The target is bacterial large ribosomal subunit protein uL24: MNARLKKGDNVKVLSGKDRGKTGKIVSVDPKASRVTVEGINLLTRHQRPKKSGQKGQKIRLPAPLAVSRLMIICPHCNKPTRIGSHVNDKGVKLRSCKKCGKDI

The starting binder is a nanobody: EVQLVESGGGVVQPGRSLRLSCAASGFTSSEPTDHWVRQAPGKGLEWIGYINRSGSKYYNPSLKSLVTISRDDSTNTLYLQMNSLRAEDTAIYYCAKVSTRDTGSGYETLDEYWGKGTLVTVSS

This is the structural model for those sequences.
């Protein structure tokens, strides 16, 4: 039910350490069925110091999340929703909000 | 196992452009995301951006206008194009390949590989 999340969608995280947080999708990996959400799922890494006495360094790397852990927030009703679909008169598939019915 | 070797660093005048390369050898069973990271003298590590397996890119917002990441899958080479270089861009530049897998509680790192870095010095 999380089919076809797109860059720019606002999403809510449904599970894991970031459960309940929201954010905008900034990158999509459709082959892996994963997306990167801004500010979410940051991987903390510590690079070892290069020289004795030099402080080790922390870096946060964005890591993708499976789309199954996410739900789109409808821009019209501002609620997390499942996505419906339909095909318009021009043959274009459109996403719809299952809660308010408007196209997303 | 993956080995990563950065190249293309050196001394460059301010205002010039430079393209760094990261040649990868070996393979992994995971689908890693390719990152660039830098460390200026006396500073912490700064994440520059990534390109994923599908070619989607995401950049550190403070650097977005200055850099472009690309990859040539036929040569297994990652690139970082840097434009209008300034003295504050002097740093060691690293490439990294990182893959994760989802767990019920979050994610875990599956593979993580780093190059040794290449030094870029921007000086008159």
């Amino acid at each position: 039910m999380n089919a076809r999340l797109k860059k720019g969608d606002n999403v809510k995280v449904l599970s894991g350490k970031d459960r309940g947080k929201t954010g905008k999708i900034v990158s999509v990996d459709p082959k892996a069925s994963r997306v990167t959400v801004e500010g979410i799922n940051l991987l903390t890494r510590h690079q070892r110091p290069k020289k004795s006495g030099q402080k080790g360094q922390k870096i946060r790397l964005p890591a993708p999340l499976a789309v199954s852990r996410l739900m789109i927030i409808c821009p019209h009703c501002n609620k997390p929703t499942r996505i419906g679909s339909h095909v318009n008169d021009k043959g274009v598939k459109l996403r719809s909000c299952k809660k308010c019915g408007k196209d997303i | 196992e993956v080995q990563l070797v950065e190249s293309g660093g050196g001394v460059v005048q301010p205002g010039r452009s430079l393209r760094l390369s990261c040649a990868a050898s070996g393979f992994t069973s995971s689908e890693p995301t390719d990152h660039w990271v830098r460390q200026a003298p006396g500073k912490g590590l700064e994440w520059i951006g990534y390109i994923n397996r599908s070619g989607s890119k995401y950049y550190n917002p403070s650097l977005k206008s200055l850099v472009t990441i690309s990859r040539d899958d036929s040569t297994n080479t990652l690139y970082l194009q840097m434009n209008s270089l300034r003295a504050e861009d002097t740093a060691i530049y690293y490439c990294a390949k990182v893959s994760t897998r989802d767990t019920g509680s979050g994610y875990e790192t599956l593979d993580e590989y780093w190059g040794k870095g290449t030094l870029v010095t921007v000086s008159s």

The site lies mainly on the target's strands and adjoining loops. Binder framework residues V37, L45 and W47 cover a hydrophobic patch around target I59. The CDR2 loop meets target V26 to D29, T36 and P62, while CDR3 reaches target K17, R34, N41, R45 and R69.

Structures and outcomes alike come from computer prediction, with nothing measured in a laboratory. Each step mutates the template, meaning the best binder so far, and is compared with it. Numbering is sequential along each chain, not by an antibody scheme.

## Step 1: S56Y and E112Y

Q: True or false: with S56Y and E112Y, predicted binding falls below the template's.

A: True. Binder S56 hydrogen-bonds to the backbone of target V28, and binder E112 forms a salt bridge with target R45. The variant has no reliable pose, so either bulk at 56 or lost charge at 112 could be responsible.

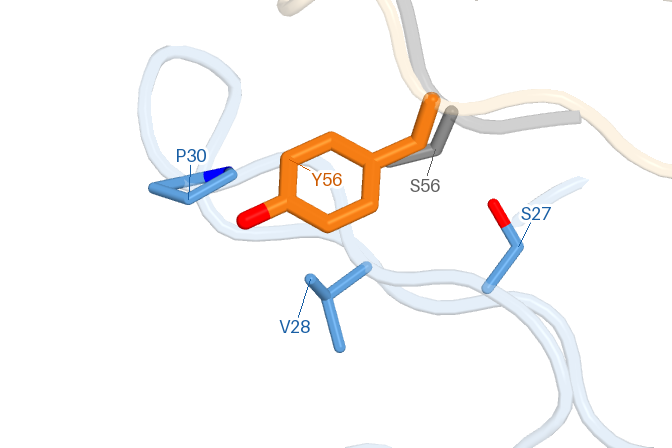
S56Y near target S27, V28 and P30, with the old side chain gray, the new one orange and target residues blue. Only one of the repeated predictions is pictured each time, with dashes for its possible hydrogen bonds; a bond that most other predictions lack is treated as absent in the text.

## Step 2: E112W

Q: With E112W, would the complex be more or less stable?

A: Less stable, in the prediction. The variant cannot be placed confidently, but tryptophan has no charge to pair with target R45, which suggests that the salt bridge matters.

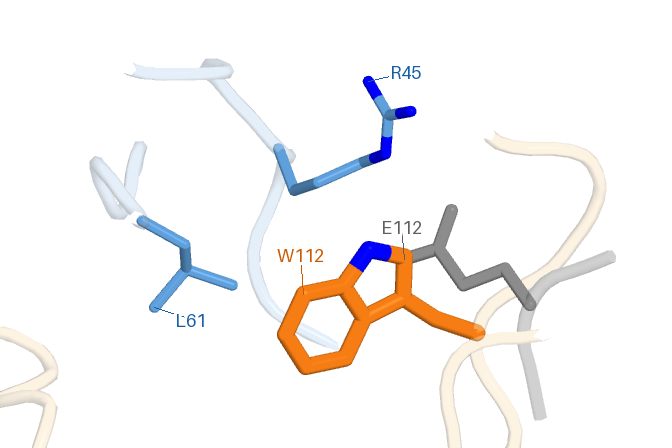
E112W beside target R45 and L61.

## Step 3: Y58S and T109W

Q: Do Y58S and T109W reduce affinity?

A: Yes, predicted affinity decreases. Binder Y58 rests against target V26, T36 and P62, and binder T109 hydrogen-bonds to target R45. Serine may leave a gap, or tryptophan may crowd the arginine; the new pose is too uncertain to tell.

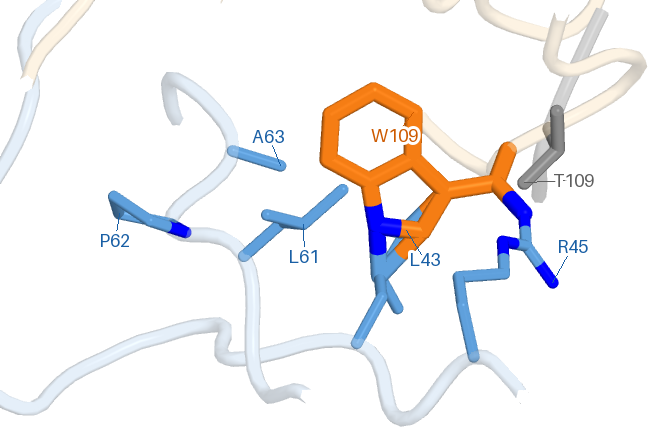
T109W among target L43, R45 and L61.

## Step 4: Y58N

Q: How does Y58N affect the thermodynamic favorability of binding?

A: It is predicted to drop sharply. No dependable structure emerges, but a small polar amide probably cannot replace an aromatic ring over target V26 and P62.

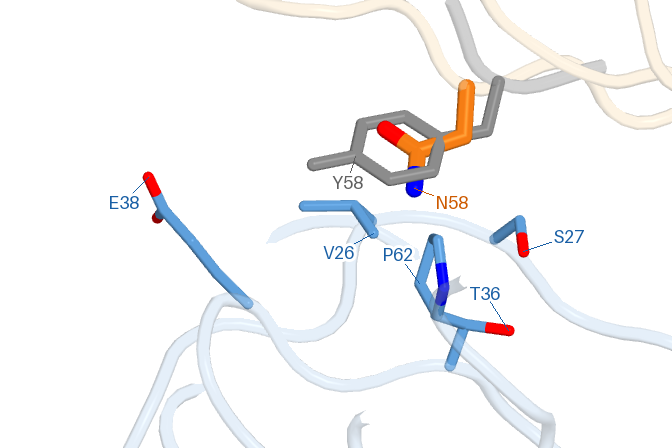
Y58N with target V26, T36 and P62.

## Step 5: S56K

Q: Is S56K likely to hurt the interaction?

A: Yes, predicted binding is far worse. The short serine hydrogen-bonds to the backbone of target V28. The lysine's placement is unresolved, though its length or positive charge may suit this spot poorly.

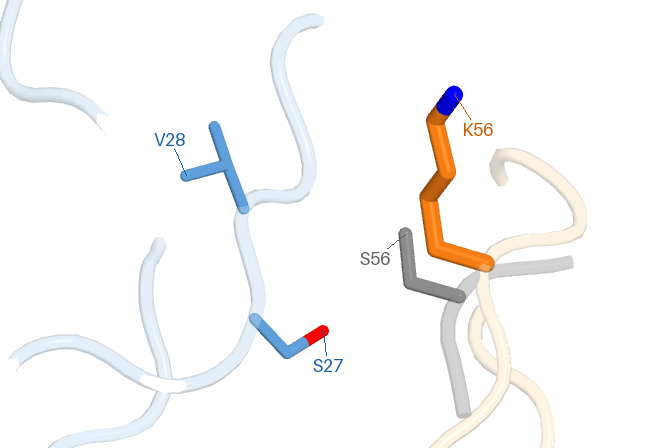
S56K next to target S27 and V28.

## Step 6: G106N and E112G

Q: What is the net effect of G106N and E112G on binding?

A: A predicted net loss, with no trustworthy pose. Binder G106 only grazes target G16 and R69. Removing the acid that pairs with target R45 is a plausible cause, as in step 2, but G106N may contribute.

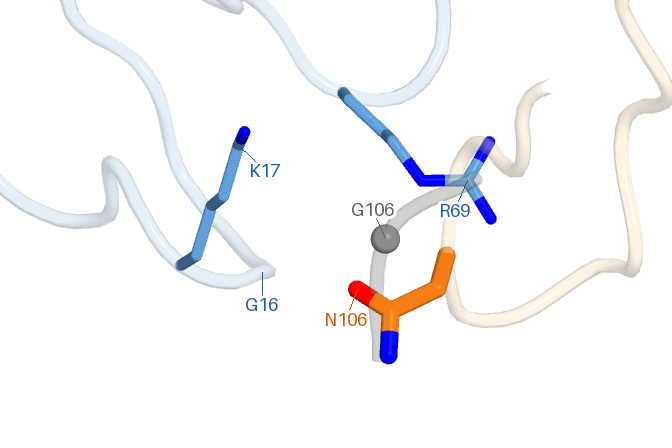
G106N near target G16, K17 and R69.

## Step 7: Y58F

Q: True or false: with Y58F, the binder is expected to hold the target less well.

A: True. Phenylalanine retains the ring that lies against target V26, T36 and P62, losing only the hydroxyl. That group has no evident hydrogen bond to the target and the new pose is uncertain, so the contacts leave this unexplained.

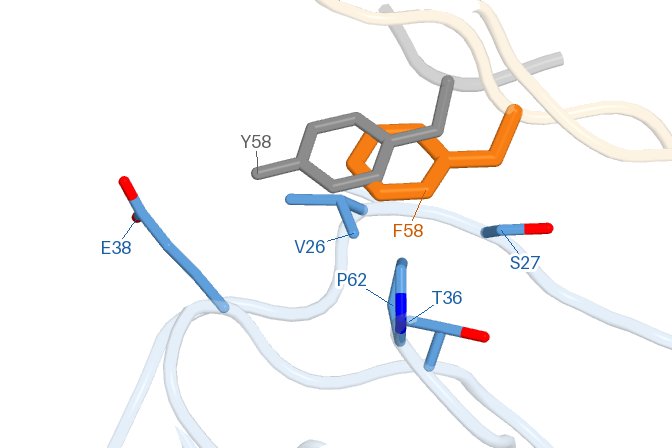
Y58F with target V26, T36, E38 and P62.

## Step 8: H35R and V98I

Q: Would H35R and V98I make the complex more or less stable?

A: Far less stable, as computed. Binder H35 lightly touches target L61 and P62, as binder V98 does target L43 and L61. Extra bulk or charge may suit this hydrophobic surface poorly, though no reliable pose confirms it.

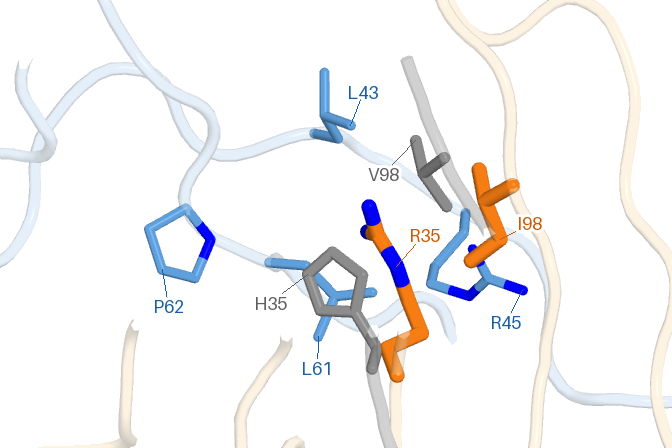
H35R and V98I near target L43, L61 and P62.

## Step 9: S54R and D102T

Q: Do S54R and D102T lower affinity?

A: Yes, modelled affinity falls greatly, and the binder's placement is uncertain. Binder S54 hydrogen-bonds to target D29, while binder D102 skims target R34, A66 and R69. Arginine may not fit at 54, or the neighboring target arginines may favor an acid at 102.

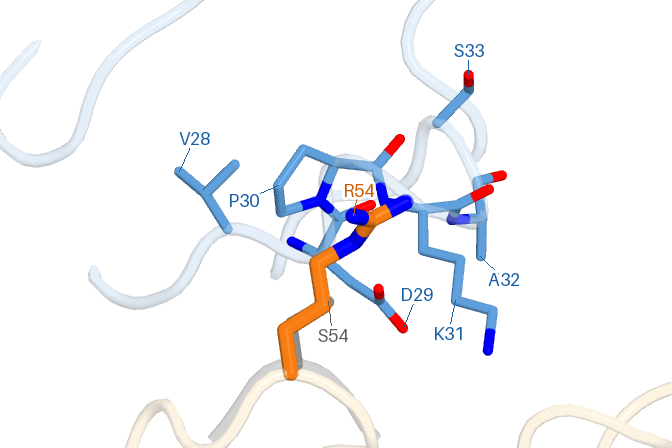
S54R laid onto the earlier design's pose, near target D29, P30 and K31.

## Step 10: T109L

Q: What does T109L do to the favorability of binding?

A: It goes up in the prediction, and T109L joins the template. Threonine hydrogen-bonds to target R45, whereas leucine only brushes target L43 and R45. A nonpolar side chain may suit this spot, but the contacts do not explain the gain.

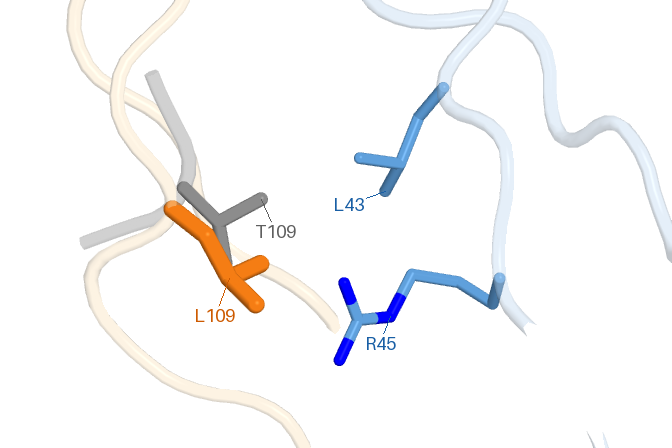
T109L beside target L43 and R45.

## Step 11: R53W and Y107M

Q: Are R53W and Y107M likely to harm the interaction?

A: Yes, predicted binding weakens. Binder R53 lies against target D29 and K31, but tryptophan finds no steady partner. Position 107 shifts from target L43 to target N41 and L65. CDR2 gains some contacts, yet binder Y50 loses its hydrogen bond to target S27 and some packing, which may outweigh them.

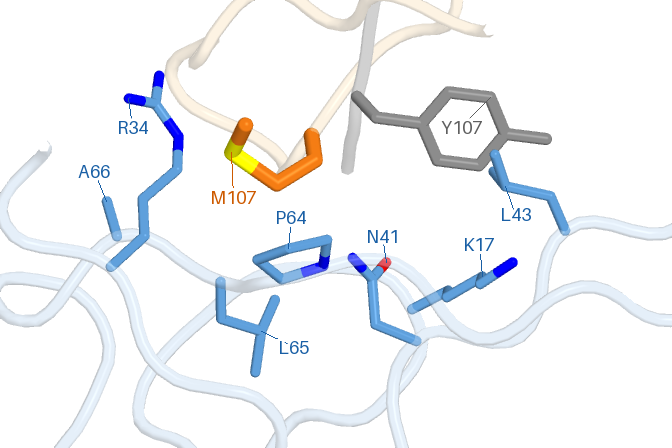
Y107M among target N41, L43 and L65.

## Step 12: K57M and Y58F

Q: What is the net effect of K57M with Y58F?

A: A net loss in computed binding. Binder F58 still covers target V26 and P62, and position 57 stays marginal. Binder S56 loses its bond to the backbone of target V28, and a new salt bridge from binder R53 to target D29 apparently fails to compensate.

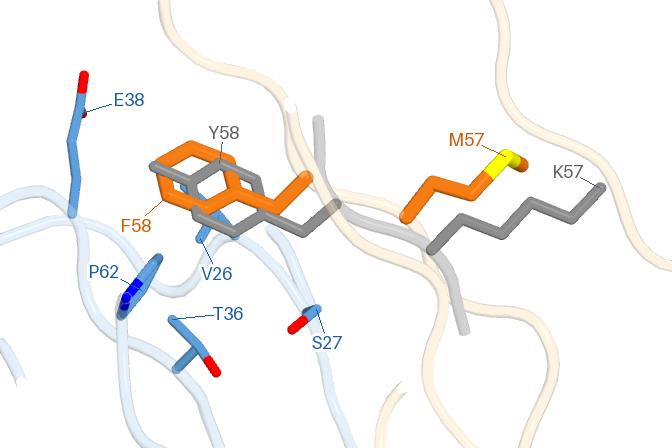
Y58F and K57M near target V26, S27 and P62.

## Step 13: R101L and E112D

Q: True or false: R101L and E112D weaken predicted binding.

A: True. Aspartate keeps the salt bridge with target R45, and position 101 gives up only a faint contact with target R34. The cost may be indirect: binder T100 loses its backbone bond to target R34, and binder D102 lets go of target A66.

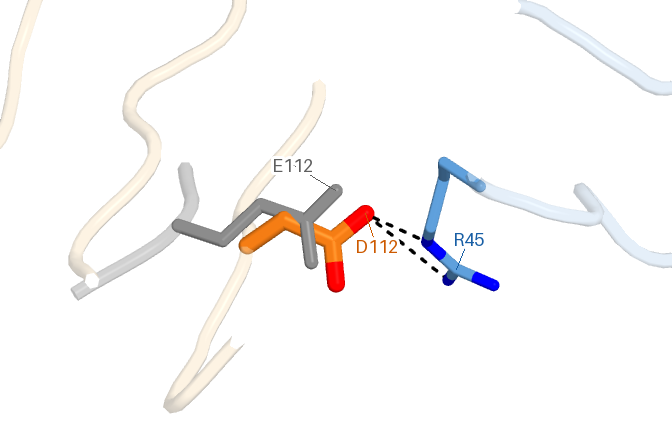
E112D with target R45.

## Step 14: R53S and Y107H

Q: If R53S and Y107H went in, would the complex be more or less stable?

A: More stable, as modelled, and both enter the template. Serine removes a positive charge near target K31 and hydrogen-bonds to target D29. Histidine keeps the packing against target L43 and adds a hydrogen bond to target N41. Binder S54 also gains a bond to the backbone of target K31. Either mutation could account for the gain.

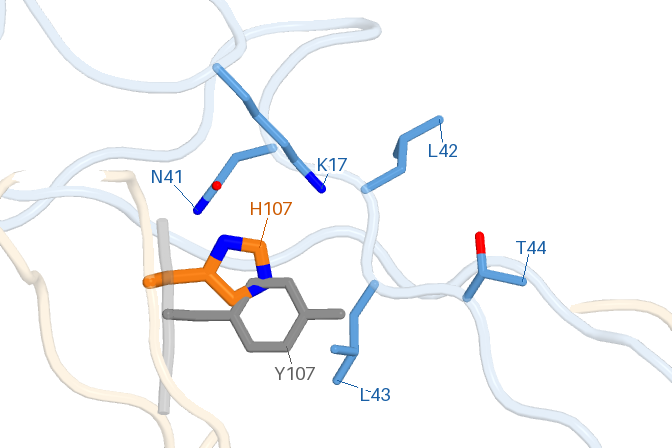
Y107H beside target N41, L42 and L43.

## Step 15: N52S and T100Y

Q: Do N52S and T100Y reduce affinity?

A: Yes, predicted affinity drops steeply. Position 52 exchanges a hydrogen bond to the backbone of target V28 for one to target D29. Position 100 trades its hydrogen bonds with target R34 for packing against target A63. Both loops may be less well anchored.

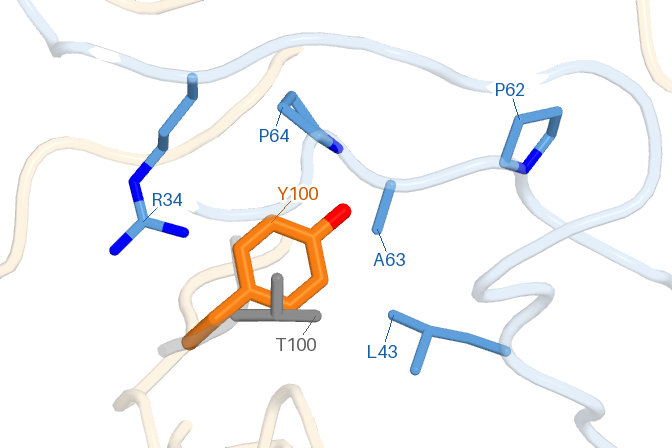
T100Y near target R34, A63 and P64.

## Step 16: E31S and S54T

Q: How do E31S and S54T affect the favorability of binding?

A: It is predicted to go down. Binder S31 hardly reaches target A32, where glutamate packs. Position 54 leaves target D29 and K31 for target V28 and P30, and its binder neighbors lose contacts with target D29. Threonine's extra methyl may disturb this turn, although the two effects are not separated.

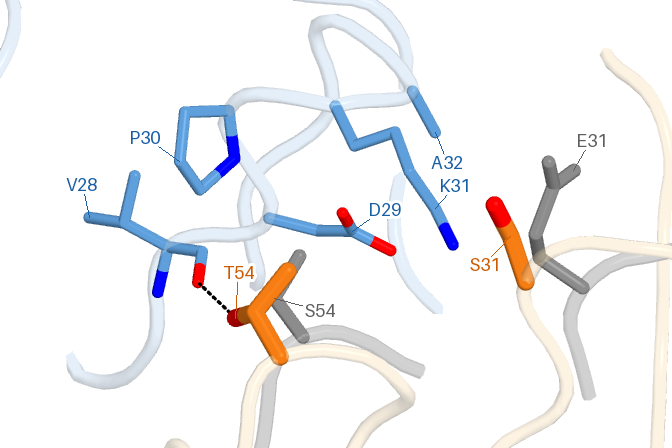
S54T and E31S with target V28 to A32.

## Step 17: T100F

Q: Is T100F likely to hurt the interaction?

A: Yes, modelled binding declines. The ring settles against target L43, A63 and P64, but threonine's hydrogen bonds to target R34 disappear, as does the bond from binder D102 to target A66. Hydrophobic packing seems a poor substitute for these polar links.

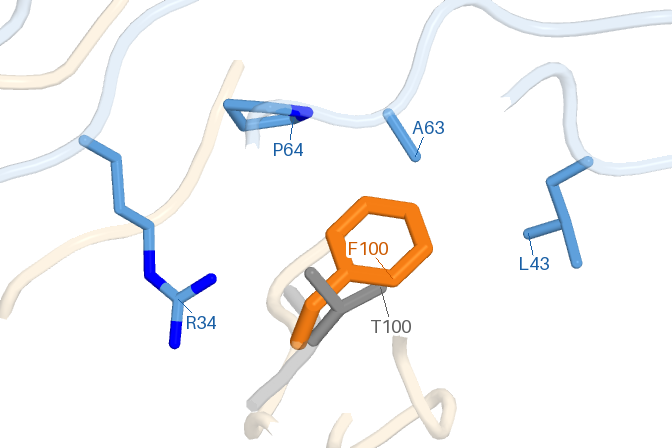
T100F among target R34, L43, A63 and P64.

## Step 18: Y58E and T100E

Q: What is the net effect of Y58E and T100E?

A: A large predicted loss in binding. Binder E58 gives up the ring's packing on target V26, T36 and P62, echoing step 4. Binder E100 forms a salt bridge with target R34, but binder D102 loses its own, so the added acid may merely displace another.

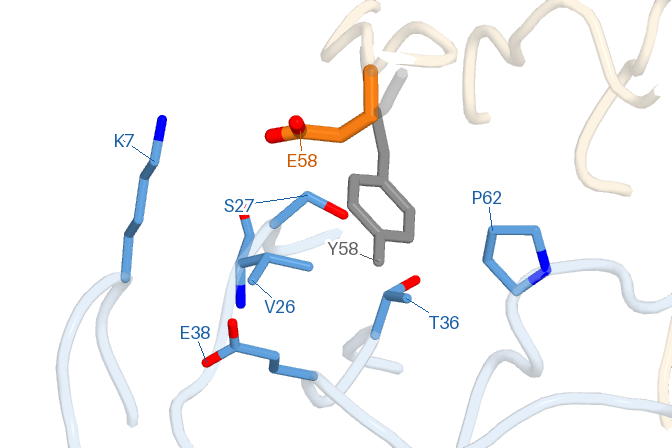
Y58E near target K7, V26, T36 and P62.

## Step 19: S56D and H107P

Q: True or false: with S56D and H107P, predicted binding falls below the template's.

A: False; it improves, and both are kept. Aspartate preserves the bond to the backbone of target V28 and adds a salt bridge with target K7, whose charge might also explain step 5. Proline loses the hydrogen bond to target N41 but nestles against target N41, L42, L43 and A63. The backbones of binder K57 and G104 gain bonds to target K7 and K17, respectively. Neither mutation can be credited alone.

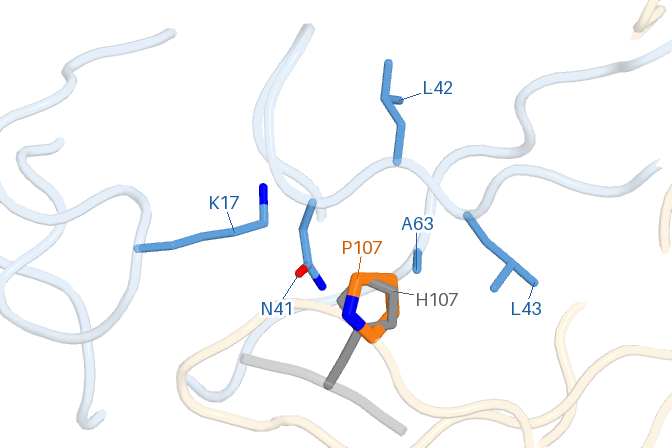
H107P among target N41, L42, L43 and A63.

## What the target wants

The best design carries R53S, S56D, Y107P and T109L, and its predicted binding is far better than the starting binder's: EVQLVESGGGVVQPGRSLRLSCAASGFTSSEPTDHWVRQAPGKGLEWIGYINSSGDKYYNPSLKSLVTISRDDSTNTLYLQMNSLRAEDTAIYYCAKVSTRDTGSGPELLDEYWGKGTLVTVSS

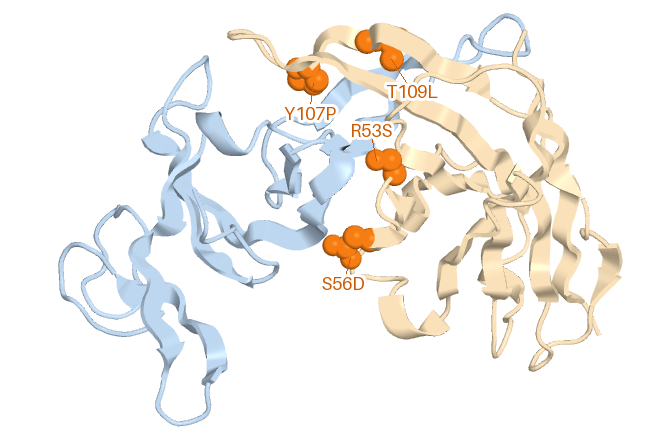
The final complex, with the target pale blue, the binder pale orange and side chains that differ from the start as orange spheres.

The predictions favor short polar side chains in CDR2: N52, S53 and S54 around target V28 to K31, and D56 toward target K7. Binder position 58 does best as tyrosine, with even phenylalanine falling short. Binder Y50 and the hydrophobic framework residues V37, L45 and W47 also carry the interface, though none is varied here.

In CDR3, the predictions favor T100 and D102 at target R34, and E112 at target R45. Leucine outranks threonine at binder position 109, and the best design has a compact proline at 107.

They argue against aromatic rings at binder position 100, bulk or positive charge at 56, and loss of the acid at 112. Larger side chains at binder positions 35, 53, 54 and 98 also look unfavorable, although that evidence comes only from paired mutations.